Client: My target is a DUF1492 domain-containing protein, or possibly one domain of it, and the site lies on its helices.

Target sequence: MTPEQVKEKLEGVKWISKEIKGLYLELEALEGGIIKKPTLSHSRVQASRENKTENNLISVLKLKEDTLQRIERLTEERMEISRLIDKLVNPLERSVLRLFYLNNLDAWQVAEEIDKSKTTVYRVKQEAIEHLSKVEGAN

Starting nanobody: QVQLVESGGGLVQVGGSLRLSCVVSGSVSSFSRMGWYRQAPGKRREMVADISSFDRTFYAGSVKGRFTISRDNAKKTSYLQMNNVKPEDTGVYYCRLPSGGSYWGQGTQVTVSS

In silico complex, binder last:
Amino acid sequence: MTPEQVKEKLEGVKWISKEIKGLYLELEALEGGIIKKPTLSHSRVQASRENKTENNLISVLKLKEDTLQRIERLTEERMEISRLIDKLVNPLERSVLRLFYLNNLDAWQVAEEIDKSKTTVYRVKQEAIEHLSKVEGAN
Amino acid sequence: QVQLVESGGGLVQVGGSLRLSCVVSGSVSSFSRMGWYRQAPGKRREMVADISSFDRTFYAGSVKGRFTISRDNAKKTSYLQMNNVKPEDTGVYYCRLPSGGSYWGQGTQVTVSS
């Protein structure tokens, strides 16, 4: 891979942890039964309400299954990025990439976590990306 | 300032093929994950196909074996090859770029006629 390709992978999954968290919250709401049942306001929709209640259950079960599958796919992708980062020999480079891309800390927050300057964070990030482009091999 | 523009939709006969394209433009720092979704009238938007940053592909069961997602990183374009289309494939097809939140295209209509 080129450094640009490595950077594109890292940027592409930067939000994956937030997306996974949001999906788990949605799943908890579905499992907890917190979703309000539809409210029907007309008597002529009584038969439609009964069919809507059955369709709502089918829809909830399908949504739960879809949510689980998305969590699984995103979790595997996040793990692939984590394994990519682990190919770096330098532990400071691994920490900077994890904090910035997997944990979505900004450069100031990363600098605080590793007790370095923001300038050092940006330099280490760029060096890590270049090193990853060489460790992955050509393409 | 990111824009996604779908194209390639239209009328197609049952059993036919159609190729959708999604071009990403604007200041995009990342083009590595892409998805295709569809929405039939009166139904919720559903995932059709997804391609990960490691080129792993995922398909809804209803399209597996018939549809193929791909991308061209140099052109910042994602493709959805739709083969052996069925009436239930009718709907508006959207591409998605999950970078920095989610970016969506405006959609392209696909209508499968018998």
């Amino acid at each position: 891979m080129t450094p640009e390709q490595v950077k594109e992978k890292l940027e592409g999954v930067k939000w994956i942890s937030k997306e996974i968290k949001g999906l788990y919250l949605e799943l908890e709401a579905l499992e907890g039964g917190i979703i309000k049942k539809p409210t029907l306001s007309h008597s002529r929709v009584q038969a439609s309400r009964e069919n809507k209640t059955e369709n709502n259950l089918i829809s909830v079960l399908k949504l739960k299954e879809d949510t689980l599958q998305r969590i699984e796919r995103l979790t595997e992708e996040r793990m692939e990025i984590s394994r990519l980062i682990d190919k770096l020999v330098n532990p400071l480079e691994r920490s900077v990439l994890r904090l910035f891309y997997l944990n979505n800390l900004d450069a100031w927050q990363v600098a605080e976590e590793i007790d370095k300057s923001k300038t050092t964070v940006y330099r280490v990030k760029q060096e890590a990306i270049e090193h990853l482009s060489k460790v992955e091999g050509a393409n | 300032q990111v824009q996604l523009v779908e194209s390639g939709g239209g009328l197609v006969q049952v059993g036919g093929s159609l190729r959708l394209s999604c071009v990403v433009s604007g200041s995009v720092s990342s083009f590595s994950r892409m998805g295709w979704y569809r929405q039939a009238p009166g139904k919720r938007r559903e995932m059709v196909a997804d391609i990960s940053s490691f080129d792993r592909t995922f398909y809804a069961g209803s399209v597996k074996g018939r549809f193929t997602i791909s991308r061209d990183n140099a052109k910042k374009t994602s493709y959805l090859q739709m083969n052996n289309v069925k009436p239930e494939d009718t709907g508006v097809y959207y591409c998605r770029l999950p970078s920095g939140g989610s970016y969506w295209g405006q959609g392209t209509q696909v209508t499968v006629s018998s």

What does the site offer?

Consultant: It is rich in charge, with target glutamates such as E8, E19, E77 and E80 alongside K9, R70 and R73. The nanobody meets it mainly through its three CDR loops. Every structure and binding effect I describe is inferred by computation, not measured. Each mutant is built on and compared with the best design so far, called the reference.

Client: What does S30->K/R96->E do?

Consultant: In CDR1, S30 hydrogen-bonds to the backbone of target E8 and G12 and rests on E11. In CDR3, R96 forms a salt bridge with target E19, though it lies near the like-charged R70. The pair is predicted to diminish binding sharply. No reliable pose emerges. A glutamate facing target E19 may be repelled, but the lysine could also be responsible.

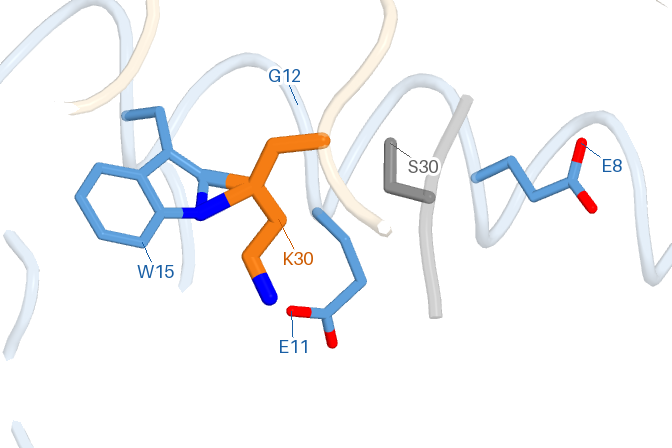
Binder S30->K is shown with the old side chain gray, the new one orange, and target E8, E11, G12 and W15 blue. Dashes in these pictures mark polar contacts in a single prediction; a bond that most other predictions lack is treated as absent in the text.

Client: And S29->A/S53->Y?

Consultant: S29 in CDR1 only grazes target E8 and E11. S53 in CDR2 hydrogen-bonds to target K9 and E77 through its backbone, and to E77 through its hydroxyl. These replacements are predicted to greatly diminish binding, leaving the nanobody's placement uncertain. Tyrosine is plausibly too long to reproduce serine's close polar contact.

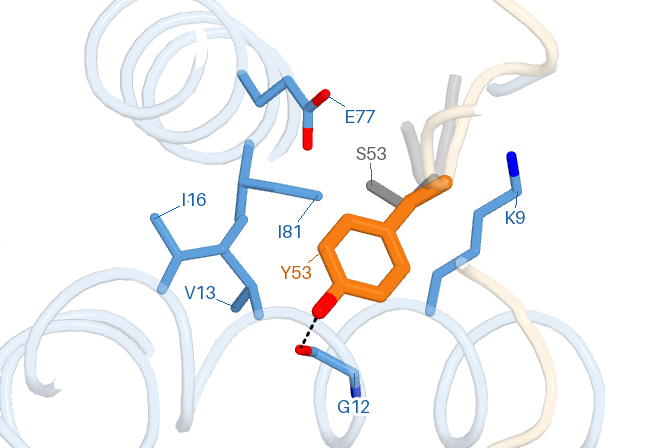
Binder S53->Y appears among target K9, V13, E77 and I81.

Client: What about S30->G/R56->K?

Consultant: S30 has those hydrogen bonds to the target backbone, while R56 in CDR2 lies against target E80 in a salt bridge. This mutant is predicted to boost binding and becomes the reference. G30 just brushes target E8, E11 and G12, K56 keeps the E80 contacts, and binder D50 gains a salt bridge to target R70. Glycine's flexibility may let the nanobody settle differently, though neither replacement can be credited alone.

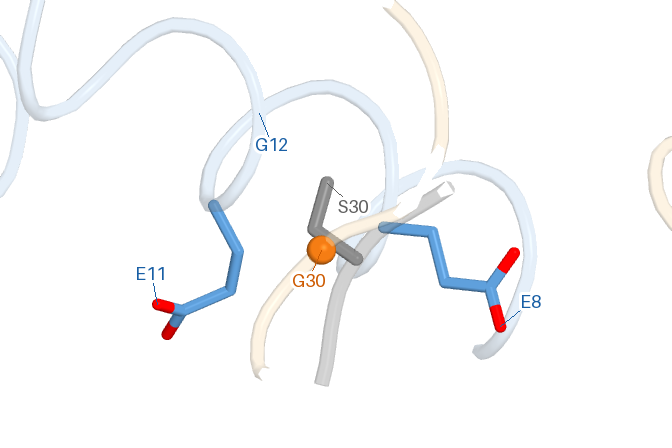
Binder S30->G is drawn beside target E8, E11 and G12.

Client: How does F58->I/S99->H fare?

Consultant: F58 in CDR2 leans on target R73, and S99 in CDR3 skims target G12 and W15. Binding is predicted to diminish steeply, with no dependable pose. An aromatic ring offers arginine a flat face, which branched isoleucine may fail to replace; histidine's share is unknown.

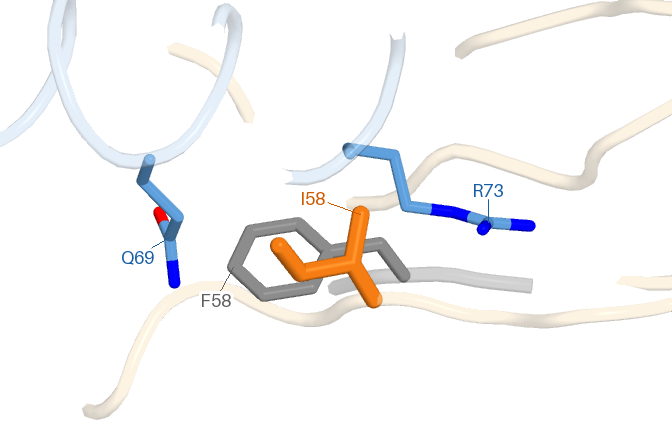
Binder F58->I is shown with target Q69 and R73.

Client: And F54->L/K56->R?

Consultant: F54 in CDR2 nestles against target K9, E77, E80 and I81, and K56 pairs with E80. The mutant is predicted to diminish binding heavily, and its contacts are unresolved. Since the starting design accommodates R56, I suspect leucine, which may cover this patch less fully than a ring.

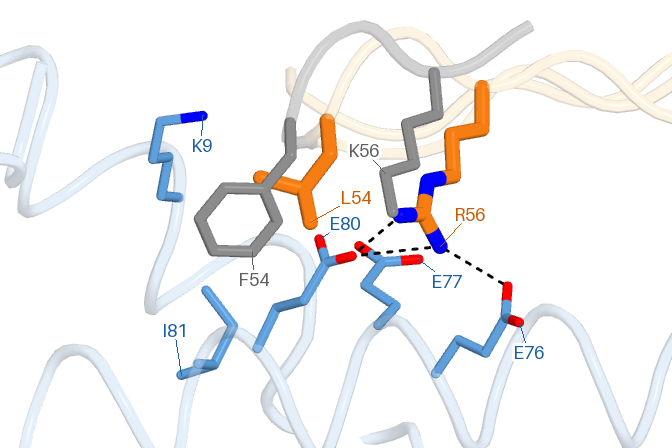
Binder F54->L/K56->R appears with target K9, E77, E80 and I81.

Client: What happens with D50->Q/S99->D?

Consultant: D50 in CDR2 forms salt bridges with target R70 and R73, whereas S99 hardly reaches target G12 and W15. Together the replacements are predicted to greatly diminish binding. No trustworthy pose remains. Neutral glutamine cannot keep those bridges, and an added acid near the target's glutamates might cost something too.

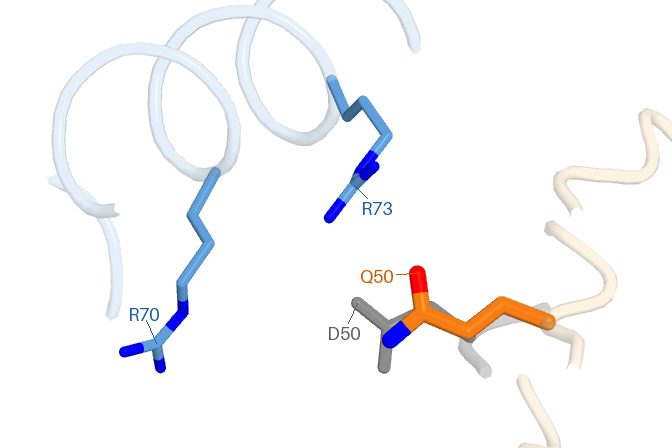
Binder D50->Q is drawn with target R70 and R73.

Client: And D50->M/F54->D?

Consultant: D50 pairs with those same arginines, and F54 covers the patch around target I81. Predicted binding diminishes sharply, and the nanobody has no settled placement. Methionine gives up the charge pairing, while aspartate would put a negative charge near target E77 and E80. Either could explain the loss.

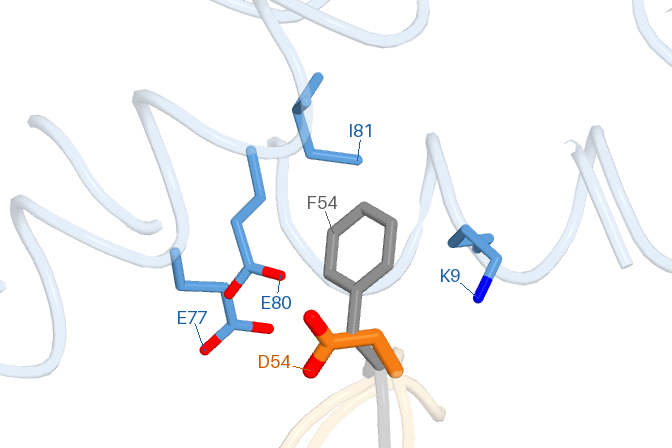
Binder F54->D is laid onto the reference pose beside target K9, E77, E80 and I81.

Client: What comes of R33->K/K56->Y?

Consultant: R33 in CDR1 lies against target V13 and E77 and bridges to E19, with the like-charged R70 nearby. K56 pairs with target E80. This combination is predicted to diminish binding severely, without a credible pose. Lysine keeps the charge but may lack arginine's reach and broad hydrogen-bonding group, and tyrosine cannot form the E80 salt bridge.

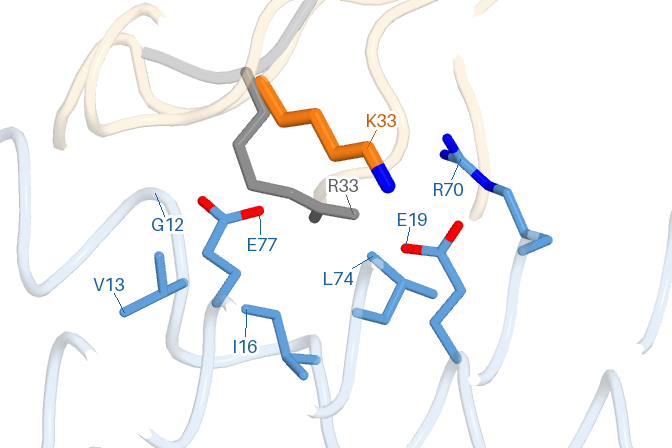
Binder R33->K is overlaid on the reference pose among target V13, E19, R70 and E77.

Client: How about P98->N/G100->F?

Consultant: Both CDR3 residues make only glancing contact, P98 with target E19 and G100 with target W15. The pair is predicted to greatly diminish binding, and no clear pose emerges. Such light contacts don't explain it, although replacing proline and glycine together could reshape the loop.

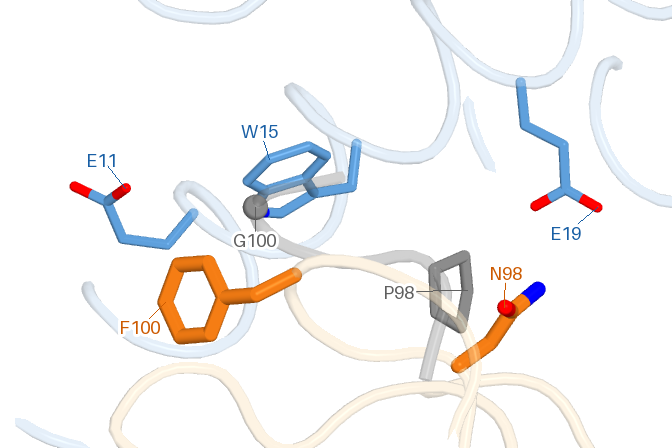
Binder P98->N/G100->F is shown with target E11, W15 and E19.

Client: And S29->K/S99->I?

Consultant: S29 scarcely meets target E11, and S99 skims target G12 and W15. These replacements are predicted to boost binding, so both enter the reference. I99 now sits against target W15, K29 still only grazes E11, and binder D50 loses its bridge to target R70. Nonpolar contact with the tryptophan is a plausible gain, though lysine's charge may contribute.

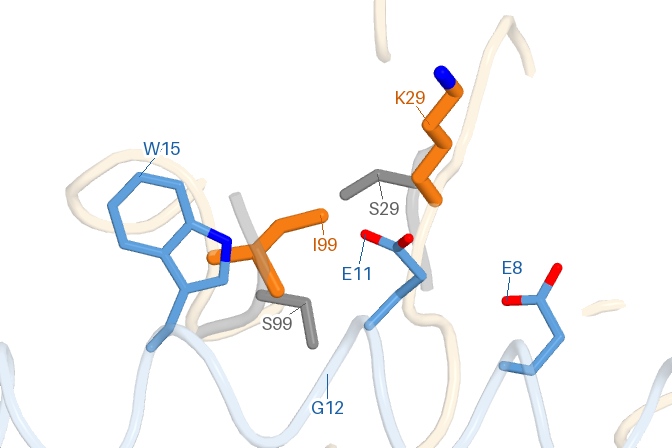
Binder S29->K/S99->I appears with target E8, E11, G12 and W15.

Client: What does G30->E/S32->W do?

Consultant: Both CDR1 residues lightly touch target E8 and G12, with G30 also near E11 and S32 near K9. Binding is predicted to diminish drastically, with no reliable placement. Tryptophan may crowd the helix, and glutamate may be repelled by target E8 and E11.

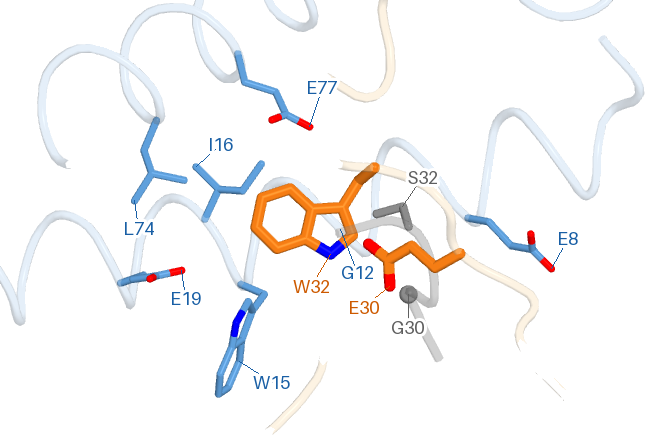
Binder G30->E/S32->W is drawn with target E8, G12, W15 and E19.

Client: And F54->W/G100->I?

Consultant: F54 here contacts target K9, E77, E80, I81 and N139, while G100 brushes target W15. The mutant is predicted to greatly diminish binding. Its pose is uncertain, but the larger ring may not fit, or isoleucine may restrict CDR3.

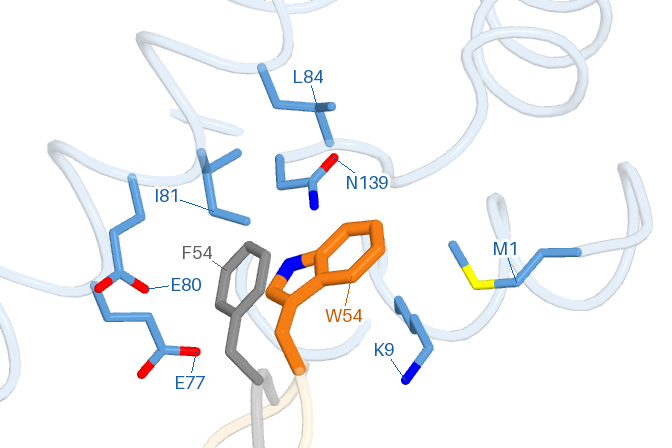
Binder F54->W is shown among target K9, E77, E80, I81 and N139.

Client: What about D50->M/F54->Y?

Consultant: D50 now bridges only to target R73, and F54 occupies the same patch. This pair is predicted to diminish binding steeply, leaving no dependable contacts to inspect. The lost charge or the added hydroxyl could be responsible. Both mutants containing M50 also alter F54, so I can't separate them.

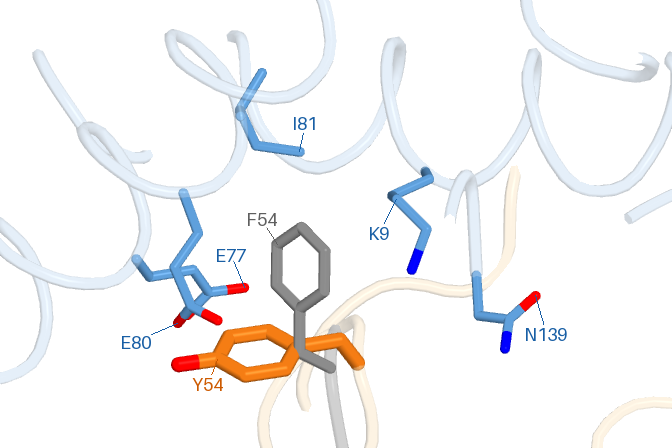
Binder F54->Y is laid onto the reference pose with target K9, E77, E80 and I81.

Client: How does S32->R/I99->Y fare?

Consultant: S32 grazes target E8, K9 and G12, and I99 rests on target W15. Predicted binding diminishes greatly, with the placement unresolved. Arginine, like tryptophan, may be too bulky at position 32, though tyrosine could also disturb the W15 contact.

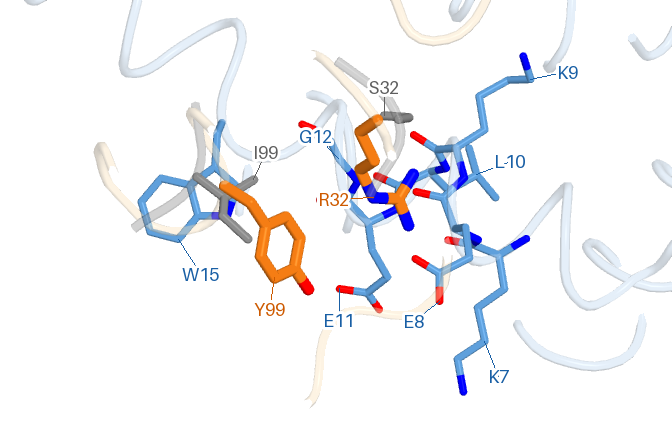
Binder S32->R/I99->Y is overlaid on the reference pose near target E8, K9, G12 and W15.

Client: And I99->S/G100->R?

Consultant: I99 lies against target W15, which G100 only brushes. The mutant is predicted to boost binding and becomes the reference. R100 takes over the W15 contact despite the nearby positive charge of target K18, while S99 hardly touches the ring. Binder R33 gains contact with target V13, and binder F54 loses its packing against target E77. Arginine can favorably meet an aromatic face, which may more than repay the loss of isoleucine.

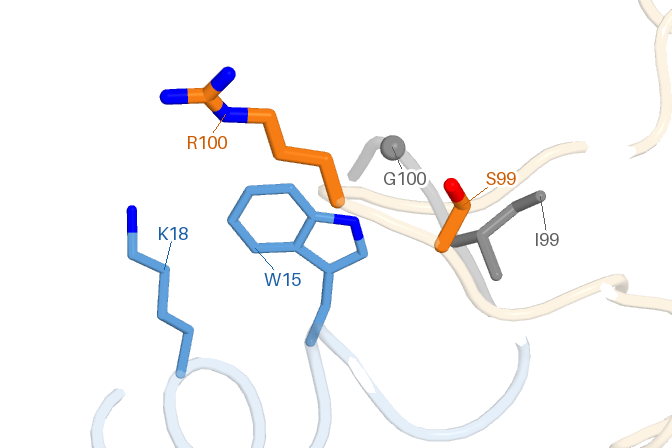
Binder I99->S/G100->R appears beside target W15 and K18.

Client: What happens with G30->Q/F54->V?

Consultant: G30 skims target E8, E11 and G12, and F54 presses on target K9, E80 and I81. The replacements are predicted to diminish binding sharply. Q30 settles against target E11 and G12, but V54 scarcely reaches its patch. Binder R33 shifts from target V13 to G12, and binder D50 loses its bridge to target R73. Valine is probably too short, and glutamine may displace the neighboring contacts.

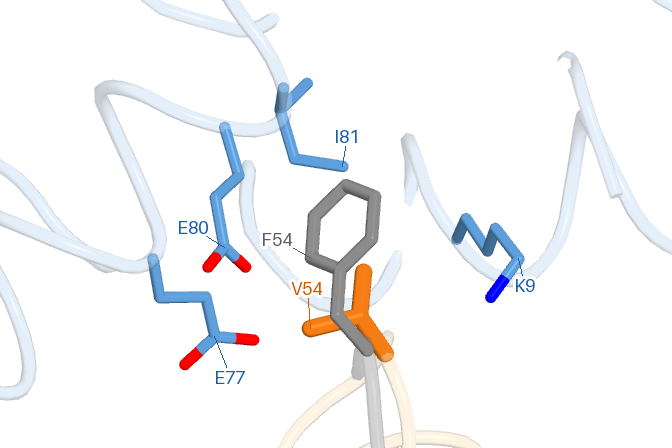
Binder F54->V is drawn with target K9, E77, E80 and I81.

Client: And F31->Y/R33->K?

Consultant: The backbone of F31 in CDR1 hydrogen-bonds to target E8. R33 lies along target V13, I16 and E77, forming salt bridges with E19 and E77. Binding is predicted to diminish heavily, without a convincing pose. Both K33 mutants fare poorly, suggesting that charge alone is insufficient, though each carries another replacement.

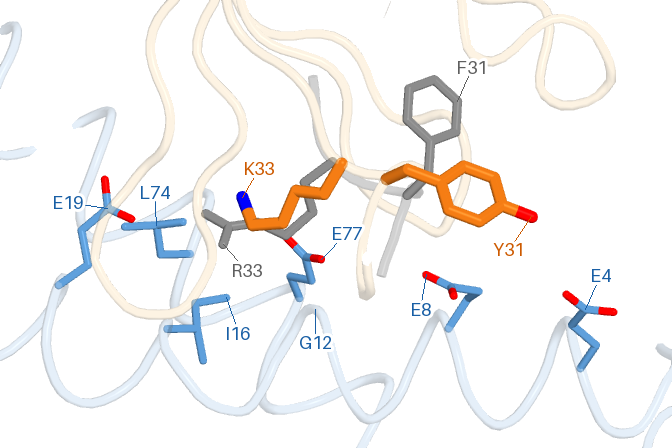
Binder F31->Y/R33->K is shown with target E8, I16, E19 and E77.

Client: What about G30->S/R33->A?

Consultant: G30 lightly touches target E8, E11 and G12, while R33 spans target E19 and E77. This mutant is predicted to greatly diminish binding and has no reliable pose. The starting design accommodates S30, so losing arginine's salt bridges and packing is the likelier cause.

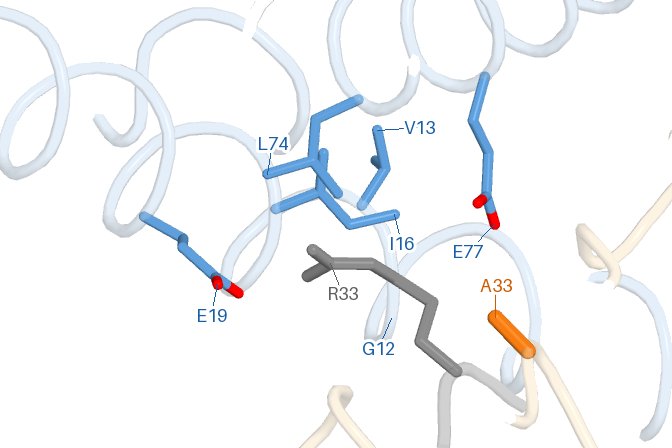
Binder R33->A appears among target V13, I16, E19 and E77.

Client: Which design comes out best overall?

Consultant: It carries S29->K/S30->G/R56->K/G100->R, with position 99 back to serine. Relative to the start, this set is predicted to boost binding greatly, though confidence in the modelled interface is only moderate.

Its sequence is: QVQLVESGGGLVQVGGSLRLSCVVSGSVKGFSRMGWYRQAPGKRREMVADISSFDKTFYAGSVKGRFTISRDNAKKTSYLQMNNVKPEDTGVYYCRLPSRGSYWGQGTQVTVSS

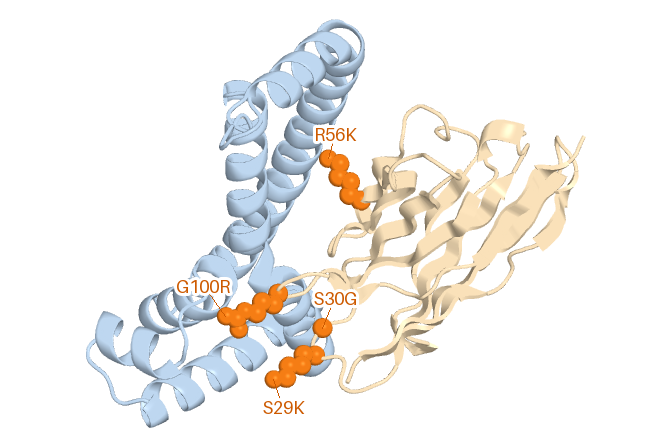
The whole final complex shows the target in pale blue and the binder in pale orange, with side chains that differ from the start as orange spheres.

Client: So what does this target want from a binder?

Consultant: The predictions favor arginine at binder position 33, reaching target E19 and E77 while lying along V13 and I16, with binder R96 also pairing with E19. In CDR2 they favor a small hydrogen-bonding serine at 53 for target E77, phenylalanine at 54 against target K9, E80 and I81, and an acid at 50 with an aromatic ring at 58 for target R73.

The room for change seems to lie around that core. Favored designs have glycine at binder position 30, keep a positive residue at 56, and cover target W15 with either isoleucine at 99 or, in the best design, arginine at 100.

The predictions argue against bulk at binder positions 30, 32 and 53, shortening R33, neutralizing D50, reversing the charge of R96, and exchanging F54 even for another aromatic. Because every mutant combines replacements, each of these single-position preferences remains an inference.